# Nanobody edits against a Kre9/Knh1-like domain, one mutant at a time

The target is a yeast cell wall synthesis Kre9/Knh1-like N-terminal domain-containing protein from Fomitopsidaceae.

Target sequence (possibly one domain of the full protein): MPYYSLLCLILTLANALTLDTPSTAWEVGDNTTVNWSSTSEDPSTFALQLYEIYYNQLYTVSDDVATSLGSLTFPVPVVSQGSAWTLRAVNASDTTQAPYAQSGVFGIWAI

Starting nanobody: DVQLVESGGGLVQPGGSLRLSCAASESPISPFPMAWYRQGPGEQRELVAVISTSGRTYYADSVKGRFTISRDNAKNMVYLLMSNLRPEDTAVYYCNRYRGGPWGQGTQVTVSS

The two are predicted to dock like this:
Amino acid sequence: MPYYSLLCLILTLANALTLDTPSTAWEVGDNTTVNWSSTSEDPSTFALQLYEIYYNQLYTVSDDVATSLGSLTFPVPVVSQGSAWTLRAVNASDTTQAPYAQSGVFGIWAI
Amino acid sequence: DVQLVESGGGLVQPGGSLRLSCAASESPISPFPMAWYRQGPGEQRELVAVISTSGRTYYADSVKGRFTISRDNAKNMVYLLMSNLRPEDTAVYYCNRYRGGPWGQGTQVTVSS
């Protein structure tokens, strides 16, 4: 066998951290719970953010979330209404880095 | 973008009932709060009822207890059950996403003895 084709395993030195996408829209006035899964190789803390995709609006829920908690419950913040919000877990010390995790899109409404 | 067609309006006596339907196409309604609005003669369009994506309902004070909004996401439908109708409920009724547009033709409801 003169040659092996080396399959390039794309080893992202990736966090395994995954933020669950809310299955229902959030309503201002309610509490909501964000859930995530992680491993011991993920960062021990992260900042939890809301990011609105069309207008690039950012809201920080907490700067200092312990990854080991697995969930966080908080009041739905008063932010712009819309259907294109996403959750982000970021390095609070260096916001120029890509997020550790990002959810799919969901809605936030004040009815 | 979503296309919405209202139906089920008509002439009814005071105290009567009607069920309005809103058929959506081109886009699912499930991601959006949906609403009914109405516009009476010479009046501005006003919000009547809202149903959230989770099914929570909200009503204008003038219709609370008499009207029921509902949705069927699988059929892409929104409904308004109107009971104990009064002459002041006379209007063209429109369906839309909550805080959405553009508007369809609506469906005329006329309450008259």

Every structure and every binding effect described here is computed, not measured.

## V50L

Against the target, the V50L form is predicted to perform worse than the working design, which at this point is the starting nanobody. Position 50 (counting straight along the chain) opens the binder's CDR2, where V50 sits against the target's I111. With L50, the model can't settle on a reliable placement. Both side chains are greasy, so my inference is that leucine's extra size is the problem. V50 stays.

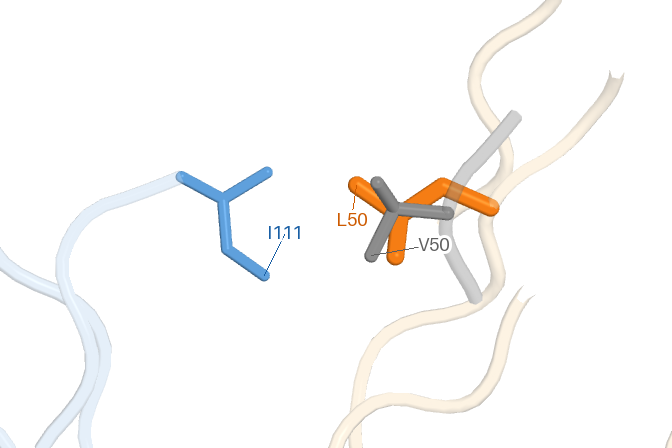
Close-up of V50L beside the target's I111, with the old side chain in gray, the new one in orange and the target in blue. Only one of the repeated predictions is pictured each time, with dashes for its possible hydrogen bonds; the description keeps to bonds found in a majority of the models.

## P31V

For P31V, predicted binding to the target is steady. P31 is in the binder's CDR1 and has no lasting contact with the target. V31 only grazes the target's W109. Swapping one small nonpolar side chain for another probably offers too little new contact to matter. The working design keeps P31.

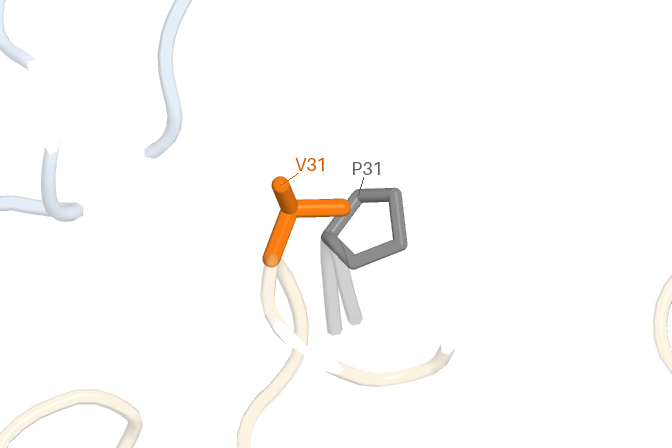
Close-up of P31V, with no target residue near enough to be drawn.

## V50Y and Y58K

The V50Y and Y58K pair is worth a look, because it is predicted to impair binding to the target. Both edits are in the binder's CDR2. Before them, V50 rests on the target's I111, while Y58 touches I111 and hydrogen-bonds to the target's E27. Neither Y50 nor K58 gets a trustworthy placement. A bulky ring at 50 may crowd the site, but the two edits arrive together, so the blame can't be divided. Neither is carried forward.

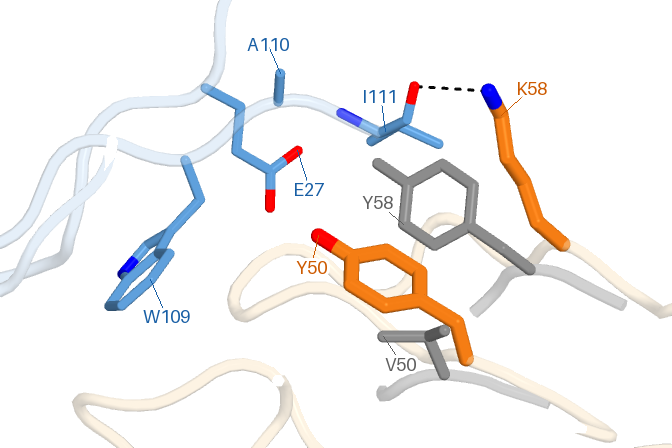
Close-up of V50Y and Y58K with the target's E27, W109, A110 and I111.

## S52N

Here is the call for S52N: predicted binding is down. S52, in the binder's CDR2, hydrogen-bonds to the target's E27. Asparagine is also polar and could in principle do the same, yet the model finds no dependable position for N52. The likelier obstacle is its larger size. S52 stays in the working design.

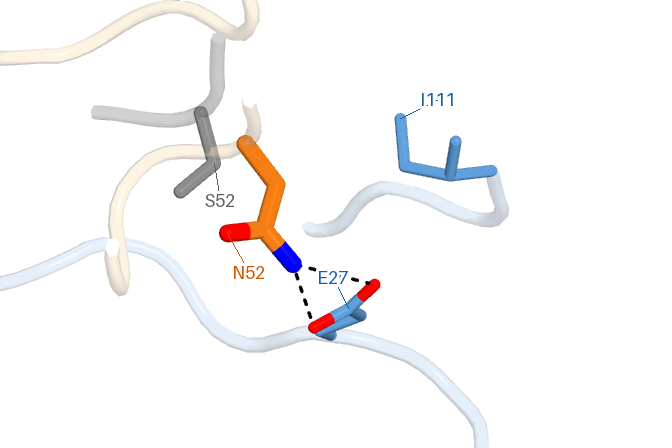
Close-up of S52N with the target's E27 and I111.

## T53L

Against the target, the T53L form is expected to perform worse than the working design. T53 is in the binder's CDR2 and lies against the target's A25. L53 has no well-defined placement. A larger, fully greasy side chain is plausibly a poor replacement for compact threonine here. T53 is retained.

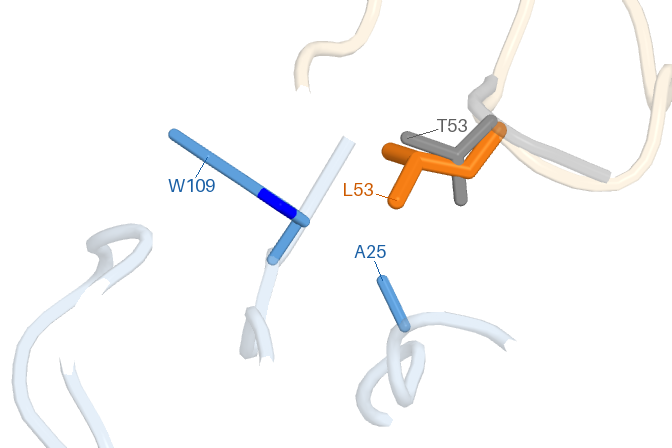
Close-up of T53L laid onto the earlier design's pose, with the target's A25 and W109.

## R56H and R99G

For R56H with R99G, predicted binding to the target is lower. In the working design, the binder's R56 (CDR2) forms salt bridges with the target's E27 and D30, while its R99 (CDR3) has only a light contact with the target's Q81. The model places neither H56 nor G99 with confidence. Histidine is shorter and mostly uncharged at neutral pH, so weaker charge pairing is a fair suspicion, though the pair can't prove it. Both arginines stay.

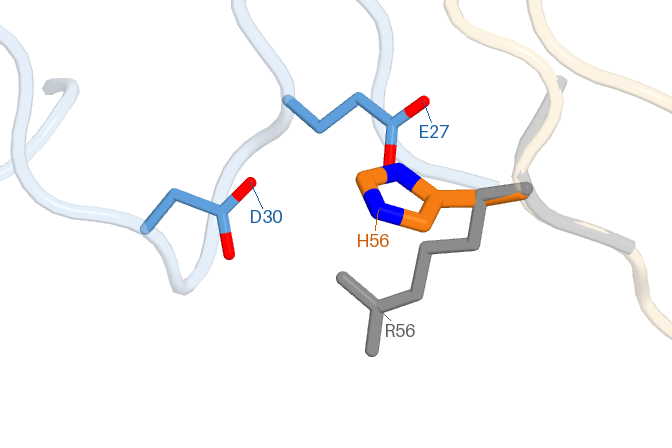
Close-up of R56H laid onto the earlier design's pose, with the target's E27 and D30.

## P33M and S54G

The P33M and S54G pair is worth a look, because it is predicted to impair binding to the target. P33, in the binder's CDR1, sits against the target's W109 and I111. S54, in CDR2, lightly touches the target's E27. After the edits, neither position has a clear pose. Flexible methionine may be a poor stand-in for proline's compact ring, but S54G could contribute too. The working design is unchanged.

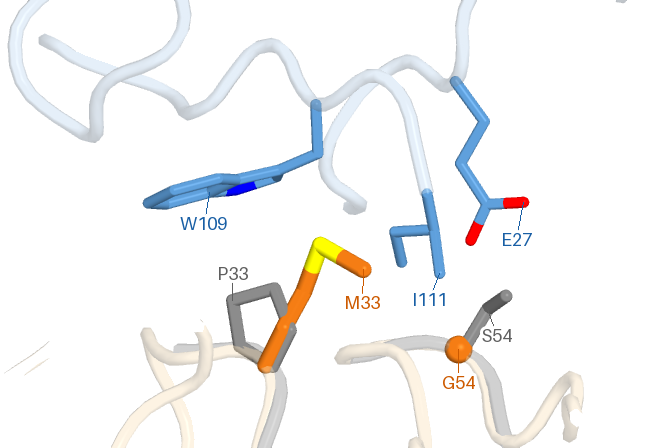
Close-up of P33M and S54G laid onto the earlier design's pose, with the target's E27, W109 and I111.

## S52T

Here is the call for S52T: predicted binding is down. Threonine keeps the hydroxyl that lets the binder's S52 hydrogen-bond to the target's E27, and adds just one methyl group. Even so, T52 has no convincing placement. That suggests there is little spare room at this position. S52 remains.

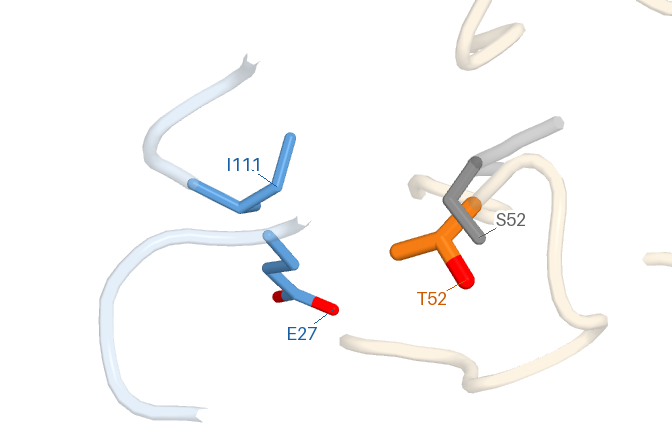
Close-up of S52T with the target's E27 and I111.

## S52A

Against the target, the S52A form is predicted to perform on a par with the working design. Alanine can't make the side-chain hydrogen bond that the binder's S52 makes to the target's E27, and A52 is left with faint contacts to E27 and I111. The inference is that this hydrogen bond adds little overall, and that a small side chain is enough. With no gain, S52 is kept.

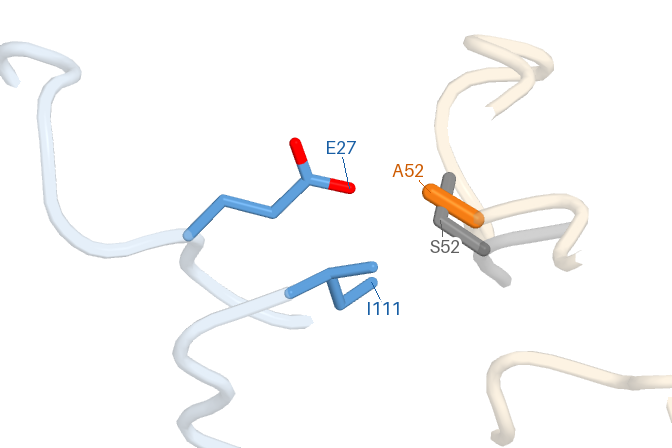
Close-up of S52A with the target's E27 and I111.

## V50I and R99T

For V50I with R99T, predicted binding to the target is lower. The working design has V50 against the target's I111 and R99 lightly touching the target's Q81. I50 and T99 both lack a reliable pose. Isoleucine is only slightly larger than valine, while threonine removes a positive charge. Either change could be responsible, and this mutant can't say which. Neither edit is adopted.

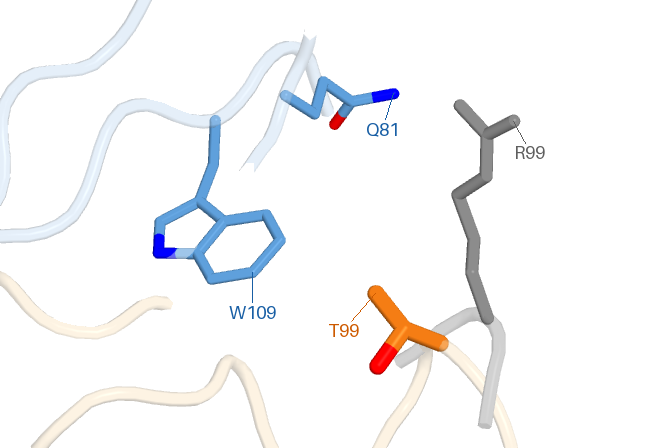
Close-up of R99T with the target's Q81 and W109.

## Y58M

Y58M is worth a look, because it is predicted to impair binding to the target. The binder's Y58, near the end of CDR2, combines a hydrogen bond to the target's E27 with contact against I111. M58 gets no steady placement. Methionine could still offer greasy contact but has no hydroxyl, so losing the polar half of the job is a reasonable explanation. Y58 stays for now.

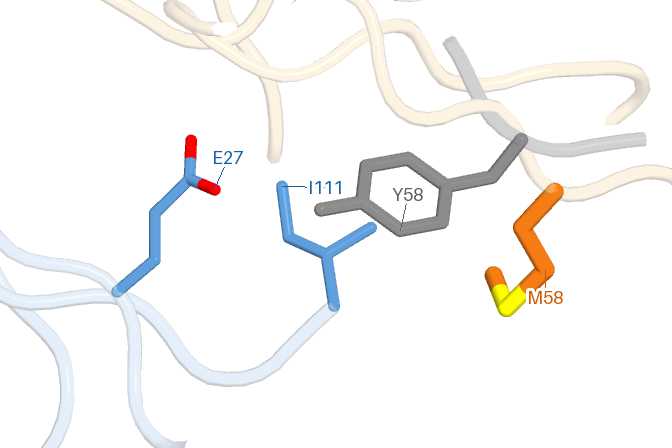
Close-up of Y58M with the target's E27 and I111.

## P33V

Here is the call for P33V: predicted binding is down. This edit tests position 33 by itself. The binder's P33 lies against the target's W109 and I111, and V33 can't be placed there with confidence. Valine is similar in size and also nonpolar, so proline's rigid ring may be what matters. P33 is kept.

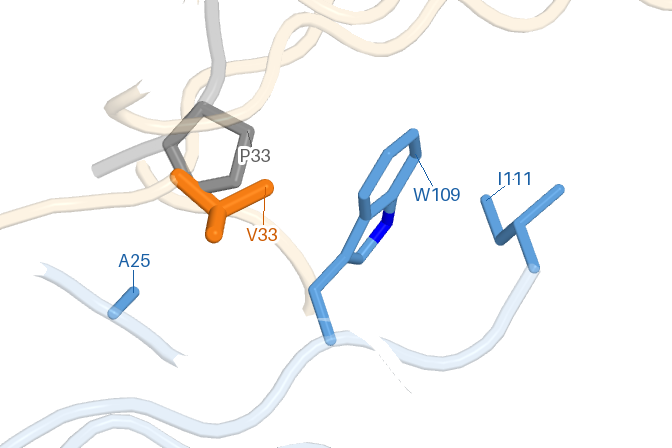
Close-up of P33V with the target's A25, W109 and I111.

## P31G and R99G

Against the target, the form with P31G and R99G is modelled as worse than the working design. P31 has no steady contact to lose, and R99 has only its light touch on the target's Q81. Neither glycine is placed reliably. Glycine makes loops more flexible, which may hurt in both CDR1 and CDR3, but the contacts alone don't explain the drop. Both original residues remain.

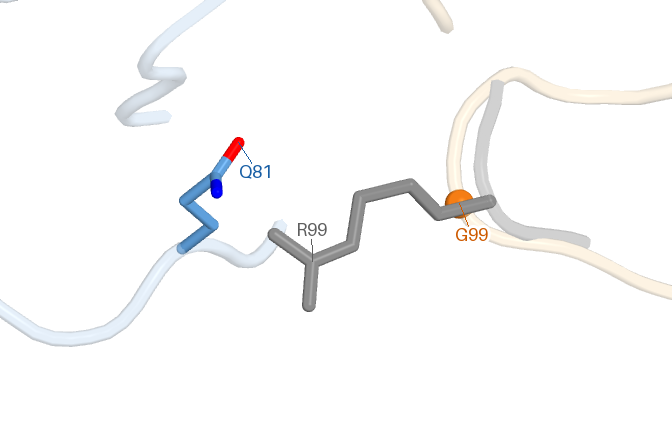
Close-up of R99G laid onto the earlier design's pose, with the target's Q81.

## Y58F and Y98F

For Y58F with Y98F, predicted binding to the target is lower. Each edit removes only a hydroxyl. The binder's Y58 uses its side chain to hydrogen-bond to the target's E27 and also touches I111. Y98, in CDR3, rests on I111 too. Neither phenylalanine has a confident pose. F58 can't make the bond to E27, which may be part of the cost, but the effect of Y98F is not isolated. Both tyrosines stay.

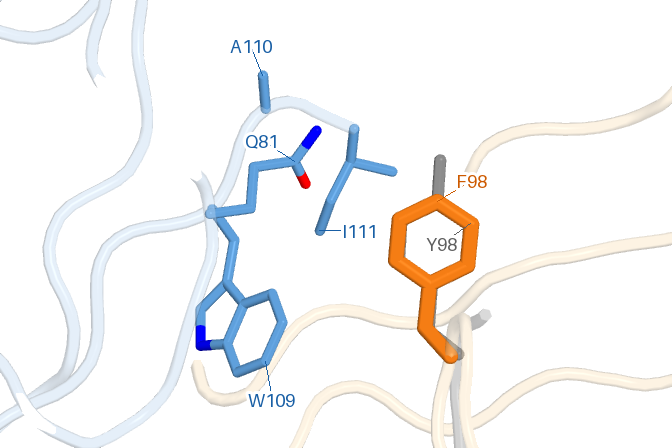
Close-up of Y98F with the target's Q81, W109, A110 and I111.

## R99L

R99L is worth a look, because it is predicted to impair binding to the target. Here position 99 changes alone. The binder's R99 makes only slight contact with the target's Q81, yet L99 has no dependable placement. Trading a charged side chain for a greasy one beside polar Q81 is a plausible mismatch. R99 stays in the working design.

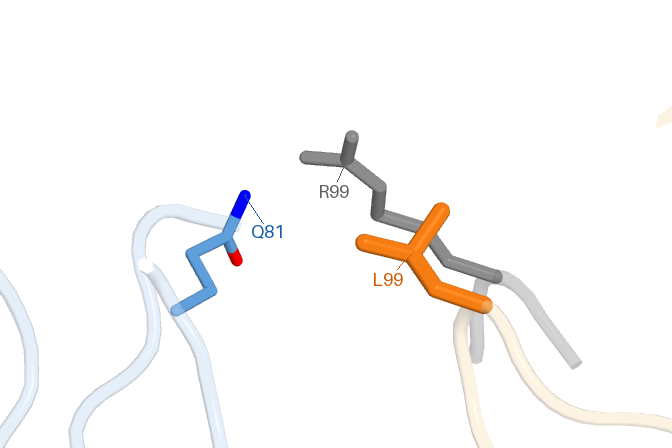
Close-up of R99L with the target's Q81.

## V50S and S52T

Here is the call for V50S with S52T: predicted binding is down. V50 gives up its greasy contact with the target's I111 for a small polar side chain, while S52, which hydrogen-bonds to the target's E27, gains a methyl group. Neither new residue is placed with confidence. S52T already lowers predicted binding alone, so V50S can't be judged separately. Both edits are dropped.

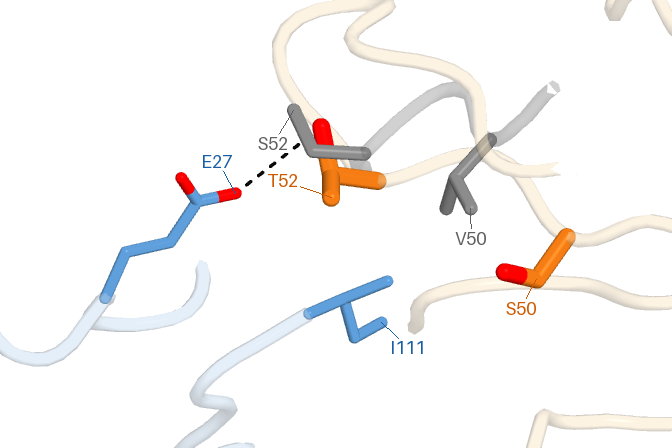
Close-up of V50S and S52T with the target's E27 and I111.

## T53A and Y58K

Against the target, the form with T53A and Y58K is predicted to perform better than the working design. A53 keeps the contact with the target's A25. K58 gives up tyrosine's hydrogen bond to E27, and its side chain instead hydrogen-bonds to the backbone of I111.

Nearby, the binder's S52 swaps its hydrogen bond to E27 for contact with I111, S54 gains a hydrogen bond to D30, and R56 loses its salt bridge with E27. Lysine's long, polar side chain plausibly suits its new role, but the gain belongs to the pair. Both edits are carried forward.

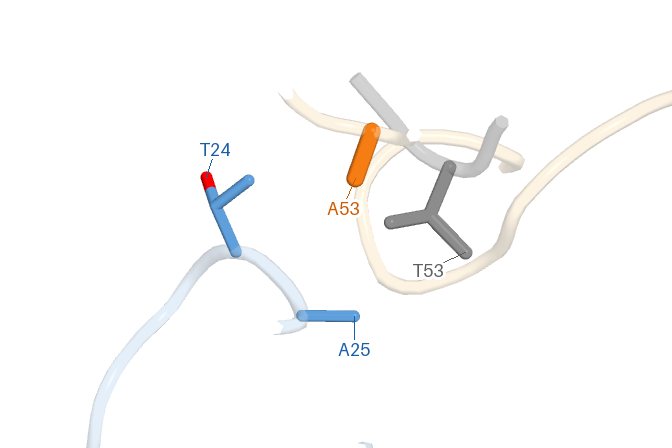
Close-up of T53A with the target's T24 and A25.

## P31R

For P31R, predicted binding to the target is higher, and by a large margin. P31 has only a faint contact with the target's S23 and A25. R31 forms a hydrogen bond to W109 through its own backbone, not its side chain.

Its neighbor S30 gains two hydrogen bonds, one from its side chain to the backbone of S23 and one between its backbone and that of A25. K58 now also rests on I111, while R99 loses a hydrogen bond to Q81. The new CDR1 bonds probably account for part of the gain, but they don't show why arginine in particular works. P31R joins the working design.

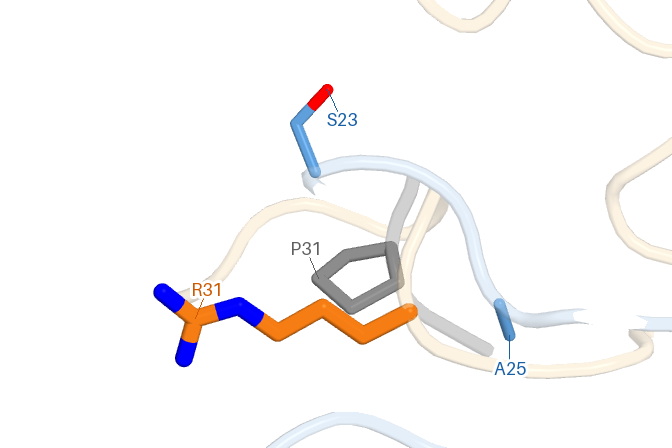
Close-up of P31R with the target's S23 and A25.

## The final design

The best design overall carries T53A, Y58K and P31R, and its predicted binding is far better than that of the starting nanobody.

Final nanobody: DVQLVESGGGLVQPGGSLRLSCAASESPISRFPMAWYRQGPGEQRELVAVISASGRTKYADSVKGRFTISRDNAKNMVYLLMSNLRPEDTAVYYCNRYRGGPWGQGTQVTVSS

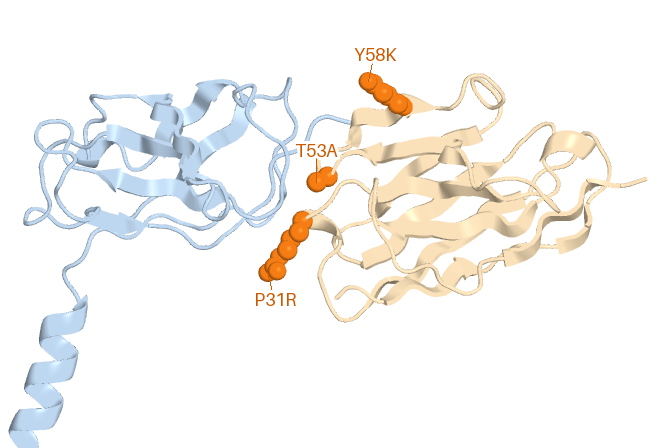
The whole final complex, with the target in pale blue, the binder in pale orange and the side chains that differ from the start as orange spheres.

## What this target wants from a binder

The predictions favor a compact, mostly nonpolar center facing the target's W109 and I111. On the binder, P33, V50 and Y98 supply it. Keep proline at 33, since valine alone lowers predicted binding. Keep valine at 50, since leucine alone does too. Y98F is tested only alongside Y58F, so keeping Y98 is the cautious choice.

Position 52 wants a small side chain. Serine and alanine come out level, while asparagine and threonine are worse. At 53, avoid leucine; alanine works in the final design, though its own contribution is unknown.

Around the target's acidic D30, S54 and R56 provide polar contact and opposite charge, and R56 also bonds to the backbone of G29. Their replacements were tried only in pairs, so the case for keeping them is suggestive. Position 58 depends on context: methionine fails alone, and lysine fails beside V50Y but succeeds beside T53A.

In CDR1, arginine at 31 is the clearest single gain, accompanied by backbone bonding around S23, A25 and W109. Valine there, tested in the starting design, changes nothing. Finally, leave R99 alone: its contacts are slight, but leucine lowers predicted binding, and no mutant that replaces R99 does better.